Designing a nanobody against a RelE/ParE family toxin

How does a binder cover an oily patch that is ringed with charge? That is the problem posed by this site on a type II toxin-antitoxin system RelE/ParE family toxin from a Betaproteobacteria bacterium. A strand and neighbouring helices present leucines, valine, isoleucine and phenylalanine, with arginines and glutamates close by.

Target sequence: MTRRVILRERAQNDLRSAFEWYESQRRGLGEAFLAAVGERLESIAAFPNANPVIWREMRRAIVSRFPYLVFYIPKAERIDVLAVLHHARNPADWPSR

Starting nanobody: QVQLVETGGGLVQPGGSLKLSCAASGSNVRFLISGWYRQAPGKQRELVATMLGSRIADSEDSVKGRFTISRDNAKNTVYLQMNSLKPEDTAVYYCNAFIVSGGAGQYWGQGTQVTVSS

Predicted complex (target, then binder):
């Protein structure tokens, strides 16, 4: 039994921007990126507490094969995905509650 | 351009059932994440159920066991099967999905009214 997952507005924009960037580099690379994100989101939904807490209740998971991080909060009945950021991003750009 | 269109809402008696549909327009449509939200009069919009890739997630506690999300990839359609309907399920139901179809993005439907009343 897996918790419901929602993408908050920032995460939606992050995914669209990354997709567009990867597609501009090579056709099909954006689809590969979103597939890898999807696999990570499925893992997060199945094991919401497996990834380390980085600040308060927020956790961070690595996207396989891509230099991106998924930031999320596991709540009692759902998981909120706050952002999907390149791992070289300044920590000041990380989401806050 | 991708559009989400909900159908299947209407008036139903308590204990009844409805099946909502959310059809995505476009070619080669793929869903990253899809879900159903509802908004009752005077209330905040709330998440009802989500579907992540091919994995079905739990429904919100008040609808657990009564509402089921599913998807038909051949029709590019996400469904919400609603059973044992109660007056408190009365709301506008919205489809929301992150979709890949040429581009990628998050889309909302316009909503479909569900009214549960004697």
């Amino acid at each position: 039994m897996t918790r419901r997952v929602i993408l908050r507005e920032r995460a939606q924009n992050d995914l669209r921007s990354a997709f567009e960037w990867y597609e501009s580099q090579r056709r099909g690379l954006g689809e590969a990126f979103l597939a890898a994100v999807g696999e990570r989101l499925e893992s997060i939904a199945a094991f919401p507490n497996a990834n380390p807490v980085i600040w308060r209740e927020m956790r961070r998971a690595i996207v396989s094969r891509f230099p991106y991080l998924v930031f999320y909060i596991p709540k009692a009945e759902r998981i909120d995905v706050l952002a999907v950021l390149h791992h070289a991003r300044n920590p000041a750009d990380w989401p806050s509650r | 351009q991708v559009q989400l269109v909900e159908t299947g809402g209407g008036l139903v008696q308590p204990g009844g059932s409805l099946k909502l549909s959310c059809a995505a327009s476009g070619s080669n449509v793929r869903f990253l994440i899809s879900g159903w939200y509802r908004q009752a009069p005077g209330k905040q919009r709330e998440l009802v159920a989500t579907m992540l890739g091919s994995r079905i997630a739990d429904s919100e506690d008040s609808v657990k066991g009564r509402f089921t999300i599913s998807r038909d990839n051949a029709k590019n359609t996400v469904y919400l099967q609603m059973n044992s309907l109660k007056p408190e399920d009365t709301a506008v139901y919205y489809c929301n999905a992150f979709i890949v179809s040429g581009g990628a993005g998050q889309y909302w439907g316009q909503g479909t009214q569900v009214t549960v009343s004697s």

All structures and binding outcomes here are computed, and none has been tested by experiment. Residues are numbered sequentially along each chain, not by an antibody scheme; CDR1, CDR2 and CDR3 are the nanobody's variable loops. Every edit is in the binder, and each mutant is built from and compared with the baseline, the best design so far.

What is changing threonine 50 to leucine likely to do to binding?

Prediction: Likely diminish it greatly. In CDR2, Thr50 rests against target Arg4 and hydrogen-bonds to the backbone of target Val5. The mutant has no reliable docked position. Leucine lacks the hydroxyl and is bulkier, which may suit this spot beside the strand poorly.

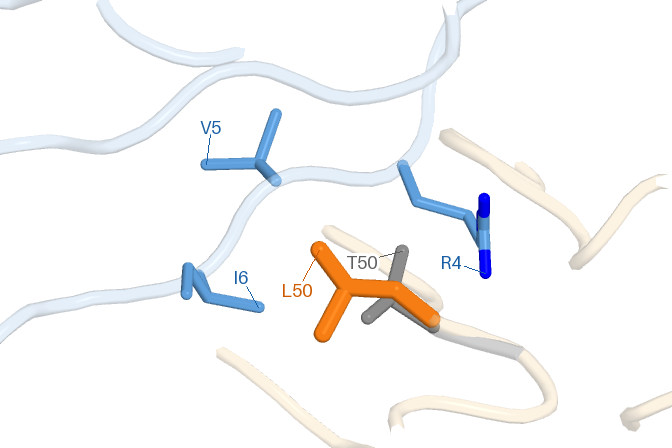
Threonine 50 to leucine, overlaid on the baseline pose near target Arg4, Val5 and Ile6, with the old side chain gray, the new one orange and target residues blue. Throughout, dashed lines are the polar contacts of just the one model drawn; the text follows the consensus of the predictions, so the two can differ.

Does the mutant with leucine 32 to tyrosine and phenylalanine 98 to glutamine hold the target more tightly?

Prediction: Seemingly not; its grip loosens drastically. Leu32 in CDR1 grazes target Leu15, Leu34 and Gly38, while Phe98 in CDR3 nestles among target Leu7, Gln12, Leu15 and Leu34. No convincing complex emerges. Both edits bring polar groups to a mostly oily surface, and their effects cannot be separated.

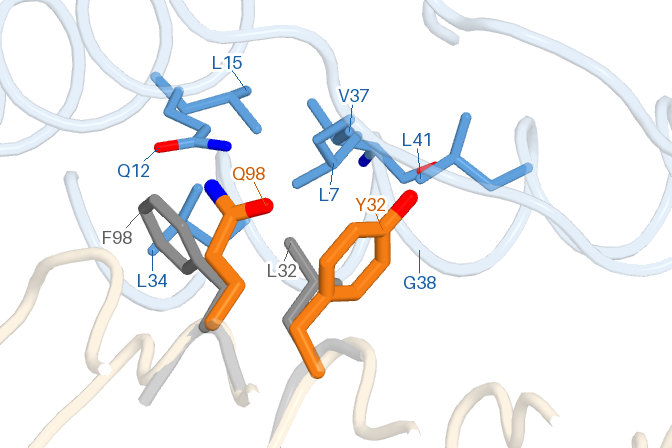
Leucine 32 to tyrosine and phenylalanine 98 to glutamine, overlaid on the baseline pose near target Leu7, Gln12, Leu15 and Leu34.

With aspartate 58 to glutamate and glycine 102 to glutamate, does the binder still hold on as well?

Prediction: No, it holds on less well. Asp58 in CDR2 touches target Met1 and pairs backbone to backbone with target Thr2. Glu58 still hydrogen-bonds to Thr2, but leans on target Thr2 and Arg4 instead. In CDR3, position 102 only brushes target Phe19 either way. Losing the backbone pairing may matter, though either edit could be responsible.

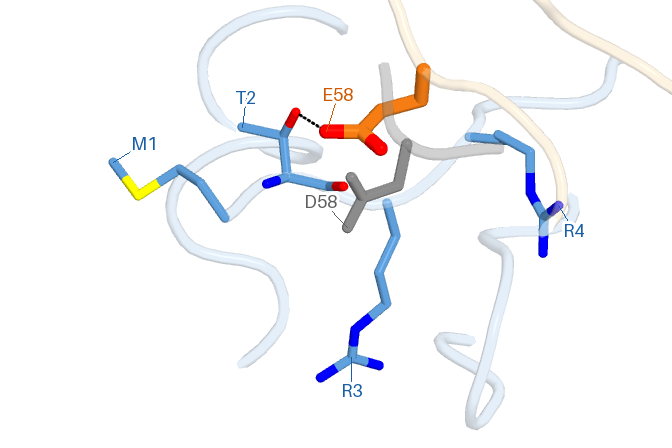
Aspartate 58 to glutamate beside target Met1, Thr2, Arg3 and Arg4.

Which verdict describes the binding consequence of leucine 52 to arginine?

Prediction: Decline. The drop is steep. Leu52 in CDR2 lies against target Leu41 and Glu42. Arginine might seem a natural partner for the glutamate, but the mutant cannot be placed with confidence. Compact nonpolar contact probably matters more here than charge pairing.

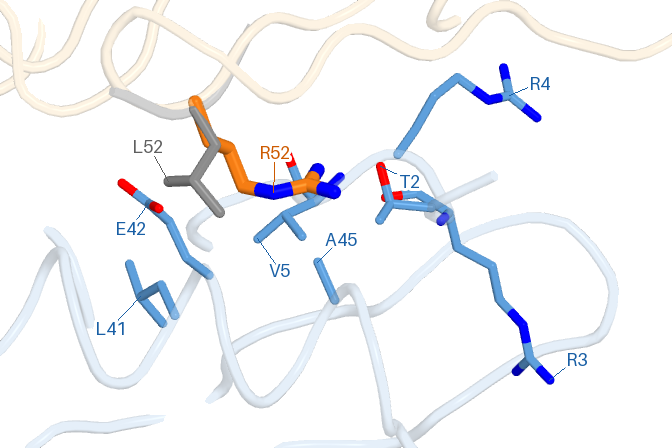
Leucine 52 to arginine, overlaid on the baseline pose near target Val5, Leu41 and Glu42.

Do leucine 52 to tyrosine and serine 59 to glutamine together weaken the interaction?

Prediction: Yes, severely. Leu52 is again replaced beside target Leu41 and Glu42, while Ser59 in CDR2 has only glancing contact with target Arg4. No dependable arrangement results. Tyrosine, like arginine, may be too large and polar for position 52, but the second edit leaves the cause open.

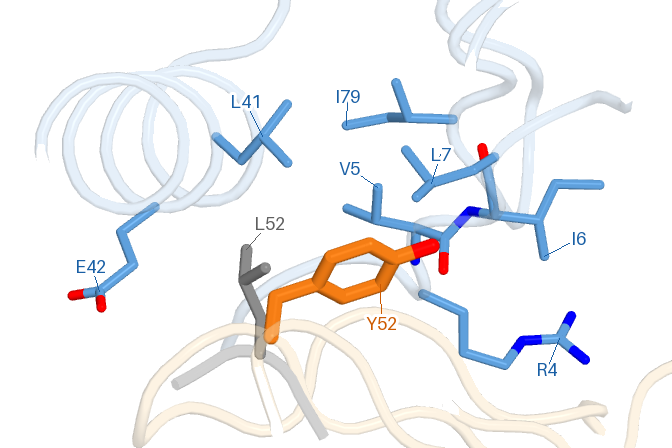
Leucine 52 to tyrosine, overlaid on the baseline pose near target Val5, Leu41 and Glu42.

What is changing phenylalanine 98 to tyrosine likely to do to binding?

Prediction: Likely diminish it greatly. A single added hydroxyl leaves the mutant without a credible docking. The Phe98 ring sits among target Leu7, Gln12, Leu15 and Leu34, which may offer neither room nor a good partner for that group.

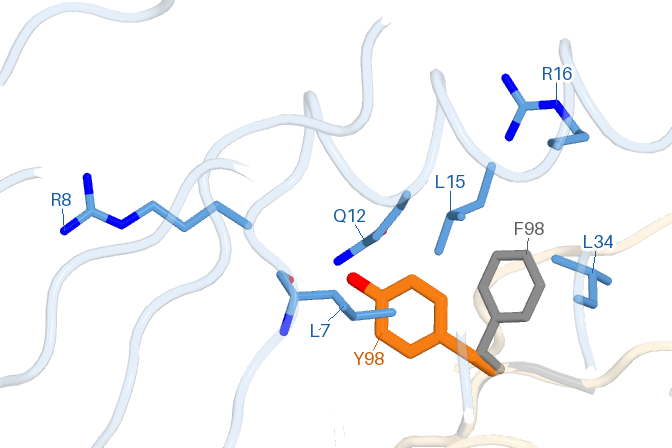
Phenylalanine 98 to tyrosine, overlaid on the baseline pose near target Leu7, Gln12, Leu15 and Leu34.

Does the alanine 104 to tryptophan mutant hold the target more tightly?

Prediction: Seemingly not; its grip loosens sharply. Ala104 in CDR3 sets its methyl group against target Phe19. Tryptophan could in principle stack on that ring, yet the mutant finds no clear placement, suggesting that the space is too small.

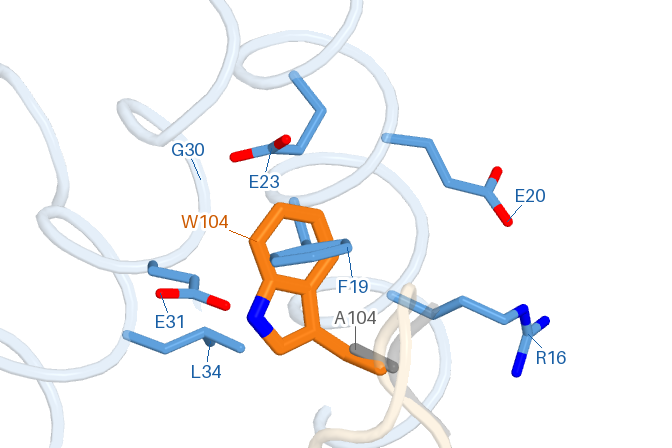
Alanine 104 to tryptophan, overlaid on the baseline pose near target Arg16, Phe19 and Glu31.

With threonine 50 to aspartate, does the binder still hold on as well?

Prediction: No, it holds on far less well. Despite the positive charge of target Arg4 nearby, no trustworthy complex forms. Aspartate lacks both threonine's methyl group and the hydroxyl that can bond to the backbone of target Val5, and burying its charge there is probably costly.

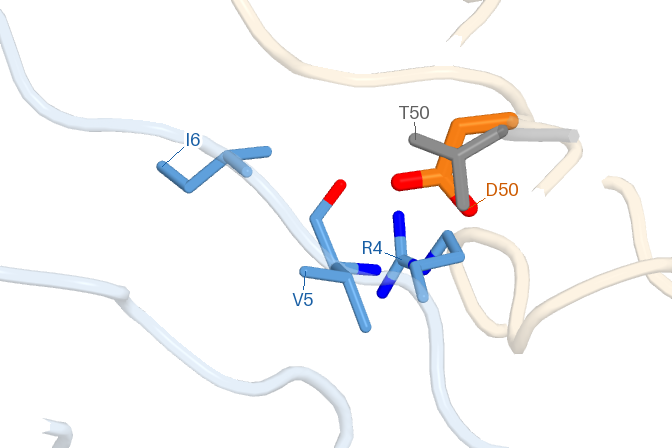
Threonine 50 to aspartate, overlaid on the baseline pose near target Arg4, Val5 and Ile6.

Which verdict describes the binding consequence of isoleucine 33 to phenylalanine?

Prediction: Decline. It is a large one. Ile33 in CDR1 fits against target Val5 and Leu7, whereas the mutant's position is unresolved. Both side chains are hydrophobic, so size and shape are the likely difficulty.

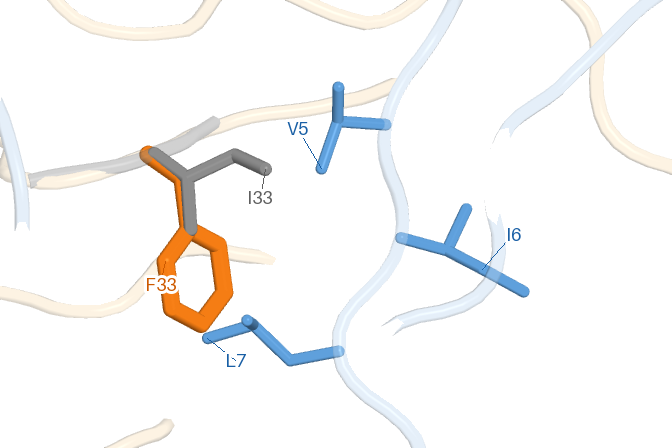
Isoleucine 33 to phenylalanine, overlaid on the baseline pose near target Val5, Ile6 and Leu7.

Do serine 54 to arginine and glutamine 106 to glycine together weaken the interaction?

Prediction: Yes, they weaken it. Ser54 in CDR2 skims target Glu42, but Arg54 finds no lasting partner. Gln106 in CDR3 rests on target Gln12, whereas Gly106 merely grazes target Arg16. The binder also docks differently, so the loss cannot be assigned to either edit.

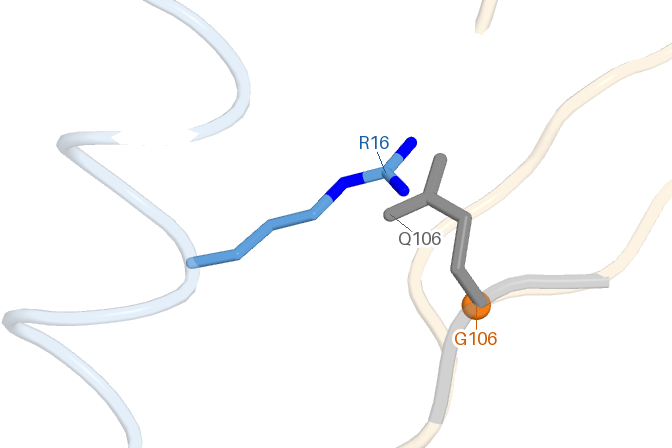
Glutamine 106 to glycine near target Arg16, with the baseline binder overlaid on the mutant's pose.

What are isoleucine 56 to leucine and glutamine 106 to asparagine likely to do to binding?

Prediction: Likely enhance it. In CDR2, Ile56 hardly reaches target Thr2, while Leu56 settles against target Glu42. The shorter Asn106 keeps the contact with target Gln12. Elsewhere, binder Lys64 meets target Met1, and binder Asp61 leaves the like-charged target Glu77. Any of these shifts may help, and both edits join the baseline.

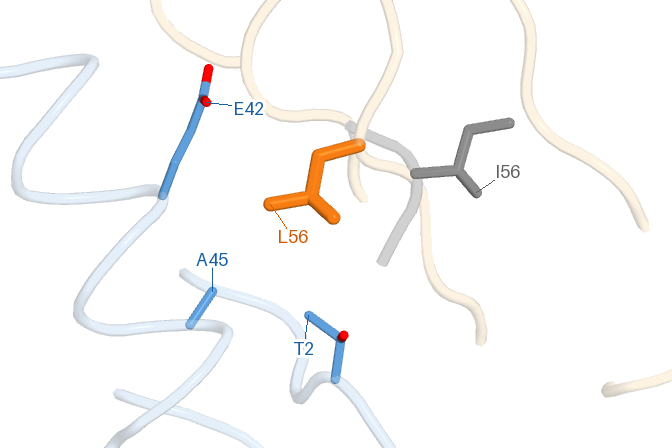
Isoleucine 56 to leucine among target Thr2, Glu42 and Ala45.

Does the serine 59 to tyrosine mutant hold the target more tightly?

Prediction: Seemingly not; its grip loosens greatly. Tyrosine makes no more of target Arg4 than serine's light touch, and binder Lys64 loses target Met1. These small contact changes do not explain so large a drop.

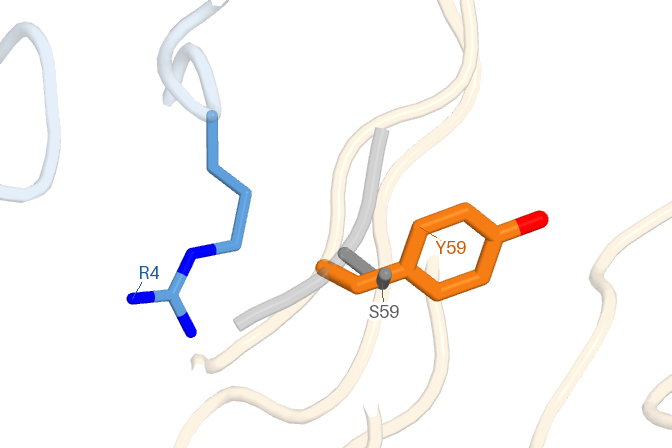
Serine 59 to tyrosine beside target Arg4.

With glycine 102 to arginine, does the binder still hold on as well?

Prediction: No, it holds on less well. Arg102, like glycine, only brushes target Phe19. Binder Val100 gains target Leu34, while binder Lys64 loses target Met1. Neither charge tried here finds a partner, and the loop may prefer glycine's flexibility.

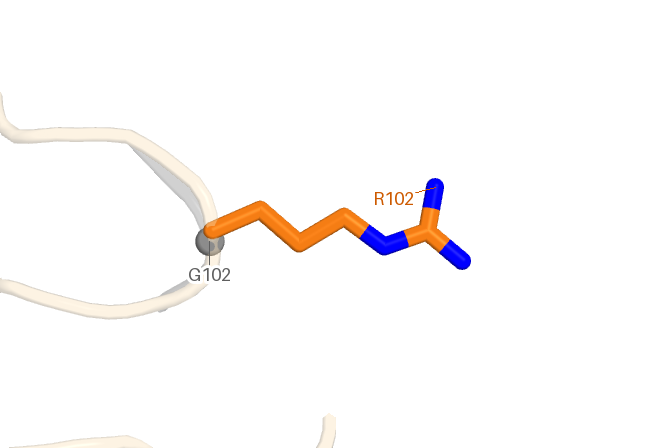
Glycine 102 to arginine, with no target residue close enough to be drawn.

Which verdict describes the binding consequence of glycine 105 to alanine?

Prediction: Improvement. Gly105 in CDR3 has no persistent contact, and Ala105 just reaches target Arg16. Meanwhile binder Arg30 loses its salt bridge to target Glu31, and binder Leu56 and Asp58 slip off target Glu42 and Arg4, respectively. The contacts hardly explain the gain; perhaps alanine steadies the loop. The edit is carried forward.

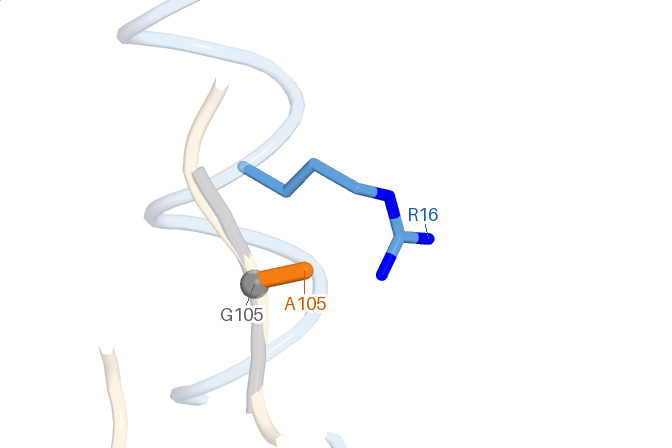
Glycine 105 to alanine beside target Arg16.

Does valine 100 to leucine weaken the interaction?

Prediction: Yes, drastically. Val100 in CDR3 sits against target Phe19, and with one more carbon the mutant has no assured binding position. As at position 104, the space beside that ring seems to suit a small side chain.

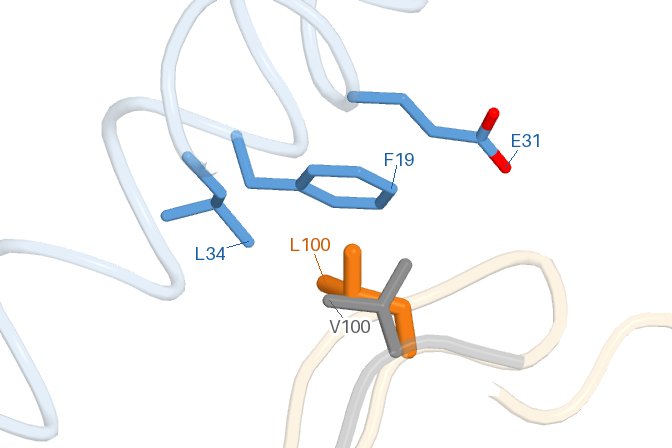
Valine 100 to leucine among target Phe19, Glu31 and Leu34.

What is phenylalanine 98 to tyrosine likely to do to binding in the current baseline?

Prediction: Likely diminish it greatly. Phe98 here contacts target Leu7, Gln12 and Leu15, and tyrosine again yields no convincing complex. The edits adopted since have apparently not made room for its hydroxyl.

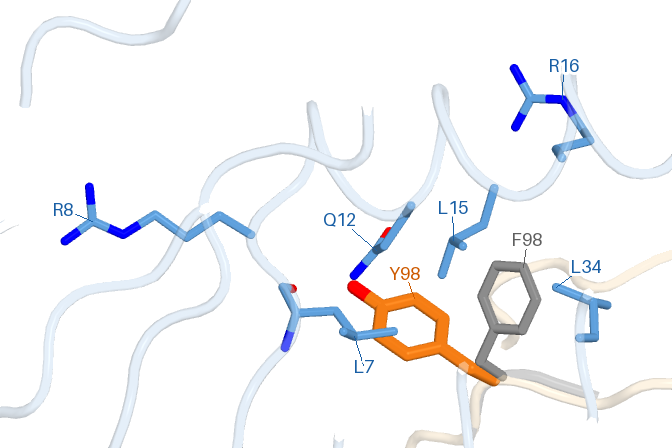
Phenylalanine 98 to tyrosine, overlaid on the current baseline pose near target Leu7, Gln12 and Leu15.

Does the arginine 55 to glycine mutant hold the target more tightly?

Prediction: Seemingly yes. Arg55 in CDR2 only skims target Glu42, and Gly55 makes no regular contact. However, binder Arg30 regains its salt bridge with target Glu31, and binder Asp58 now lies against target Arg3 and hydrogen-bonds to its backbone. Glycine may let the loop settle better. This edit also enters the baseline.

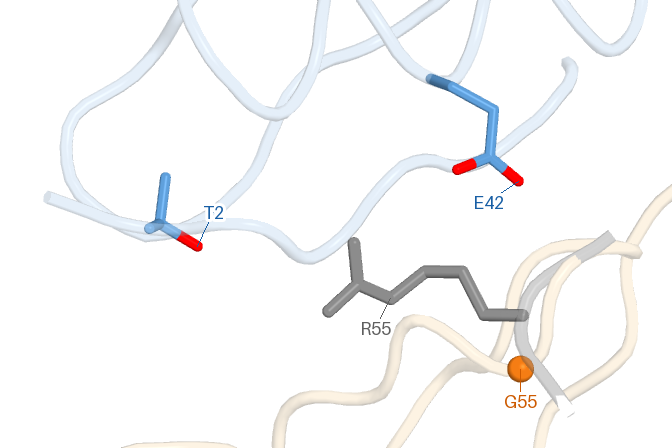
Arginine 55 to glycine near target Thr2 and Glu42.

With serine 54 to aspartate, does the binder still hold on as well?

Prediction: No, it holds on far less well. Ser54 now hydrogen-bonds to target Glu42 through both backbone and side chain, while Asp54 has no stable contact. The binder shifts, its Leu47 leaving target Arg78 and its Asp58 leaving target Arg3. Charge repulsion is plausible, but arginine also finds no partner here, so a small neutral hydroxyl may be what fits.

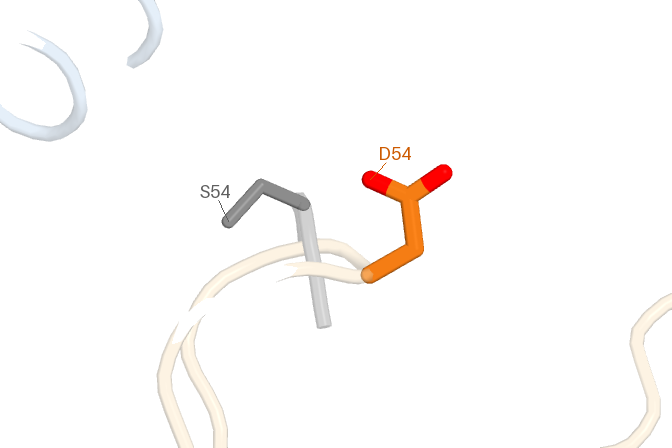
Serine 54 to aspartate, with the baseline binder overlaid on the mutant's pose and no target residue near enough to draw.

Which verdict describes the binding consequence of threonine 50 to asparagine with phenylalanine 98 to glycine?

Prediction: Decline. The loss is large, with no reliable docking. Thr50 now simply rests on target Arg4, and Phe98 on target Leu7, Gln12 and Leu15. Removing the ring probably leaves a hollow, and asparagine may lack threonine's compact branched fit; either could suffice.

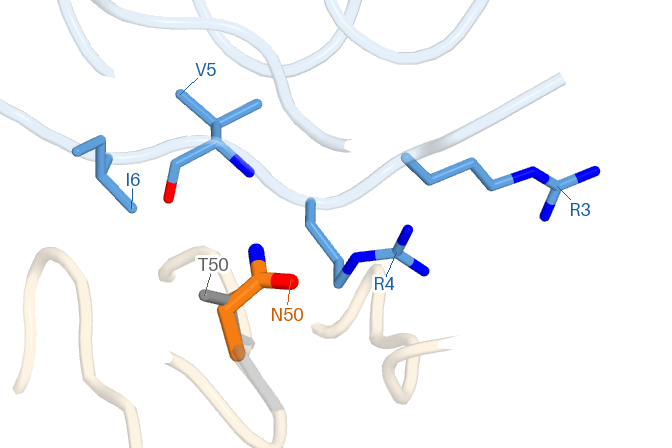
Threonine 50 to asparagine, overlaid on the baseline pose near target Arg3, Arg4, Val5 and Ile6.

Which design comes out best?

It carries isoleucine 56 to leucine, glutamine 106 to asparagine, glycine 105 to alanine and arginine 55 to glycine. Its interface is modelled with confidence, and its predicted binding is far better than the starting design's.

Final sequence: QVQLVETGGGLVQPGGSLKLSCAASGSNVRFLISGWYRQAPGKQRELVATMLGSGLADSEDSVKGRFTISRDNAKNTVYLQMNSLKPEDTAVYYCNAFIVSGGAANYWGQGTQVTVSS

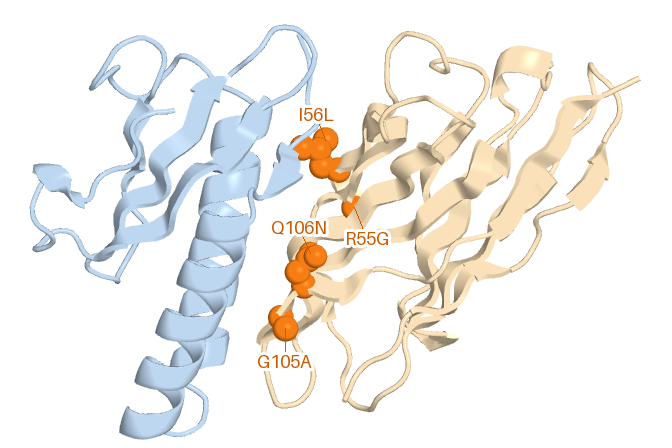
The final complex, with the target pale blue, the binder pale orange and side chains that differ from the start as orange spheres.

What does this target want from a binder?

The predictions favor a closely fitted, mostly nonpolar core: binder Phe98 against target Leu7, Gln12 and Leu15; Ile33 against target Val5 and Leu7; Leu52 against target Val5, Leu41 and Glu42; and the small Val100 and Ala104 against target Phe19. Compact Thr50 and framework Leu47 lie along target Arg4.

Around that core, they favor binder Ser54 hydrogen-bonding to target Glu42, Asp58 engaging target Arg3 and Arg4, Ser59 bonding through its backbone to target Arg4, Arg30 pairing with target Glu31, and Asn106 resting on target Gln12. The predicted gains come from the margins, with glycine at 55, alanine at 105, and leucine at 56 together with asparagine at 106. The models argue against enlarging core side chains, adding a hydroxyl at 98 or bulk at 59, and placing charge at 50, 52, 54 or 102, even when an opposite charge lies nearby.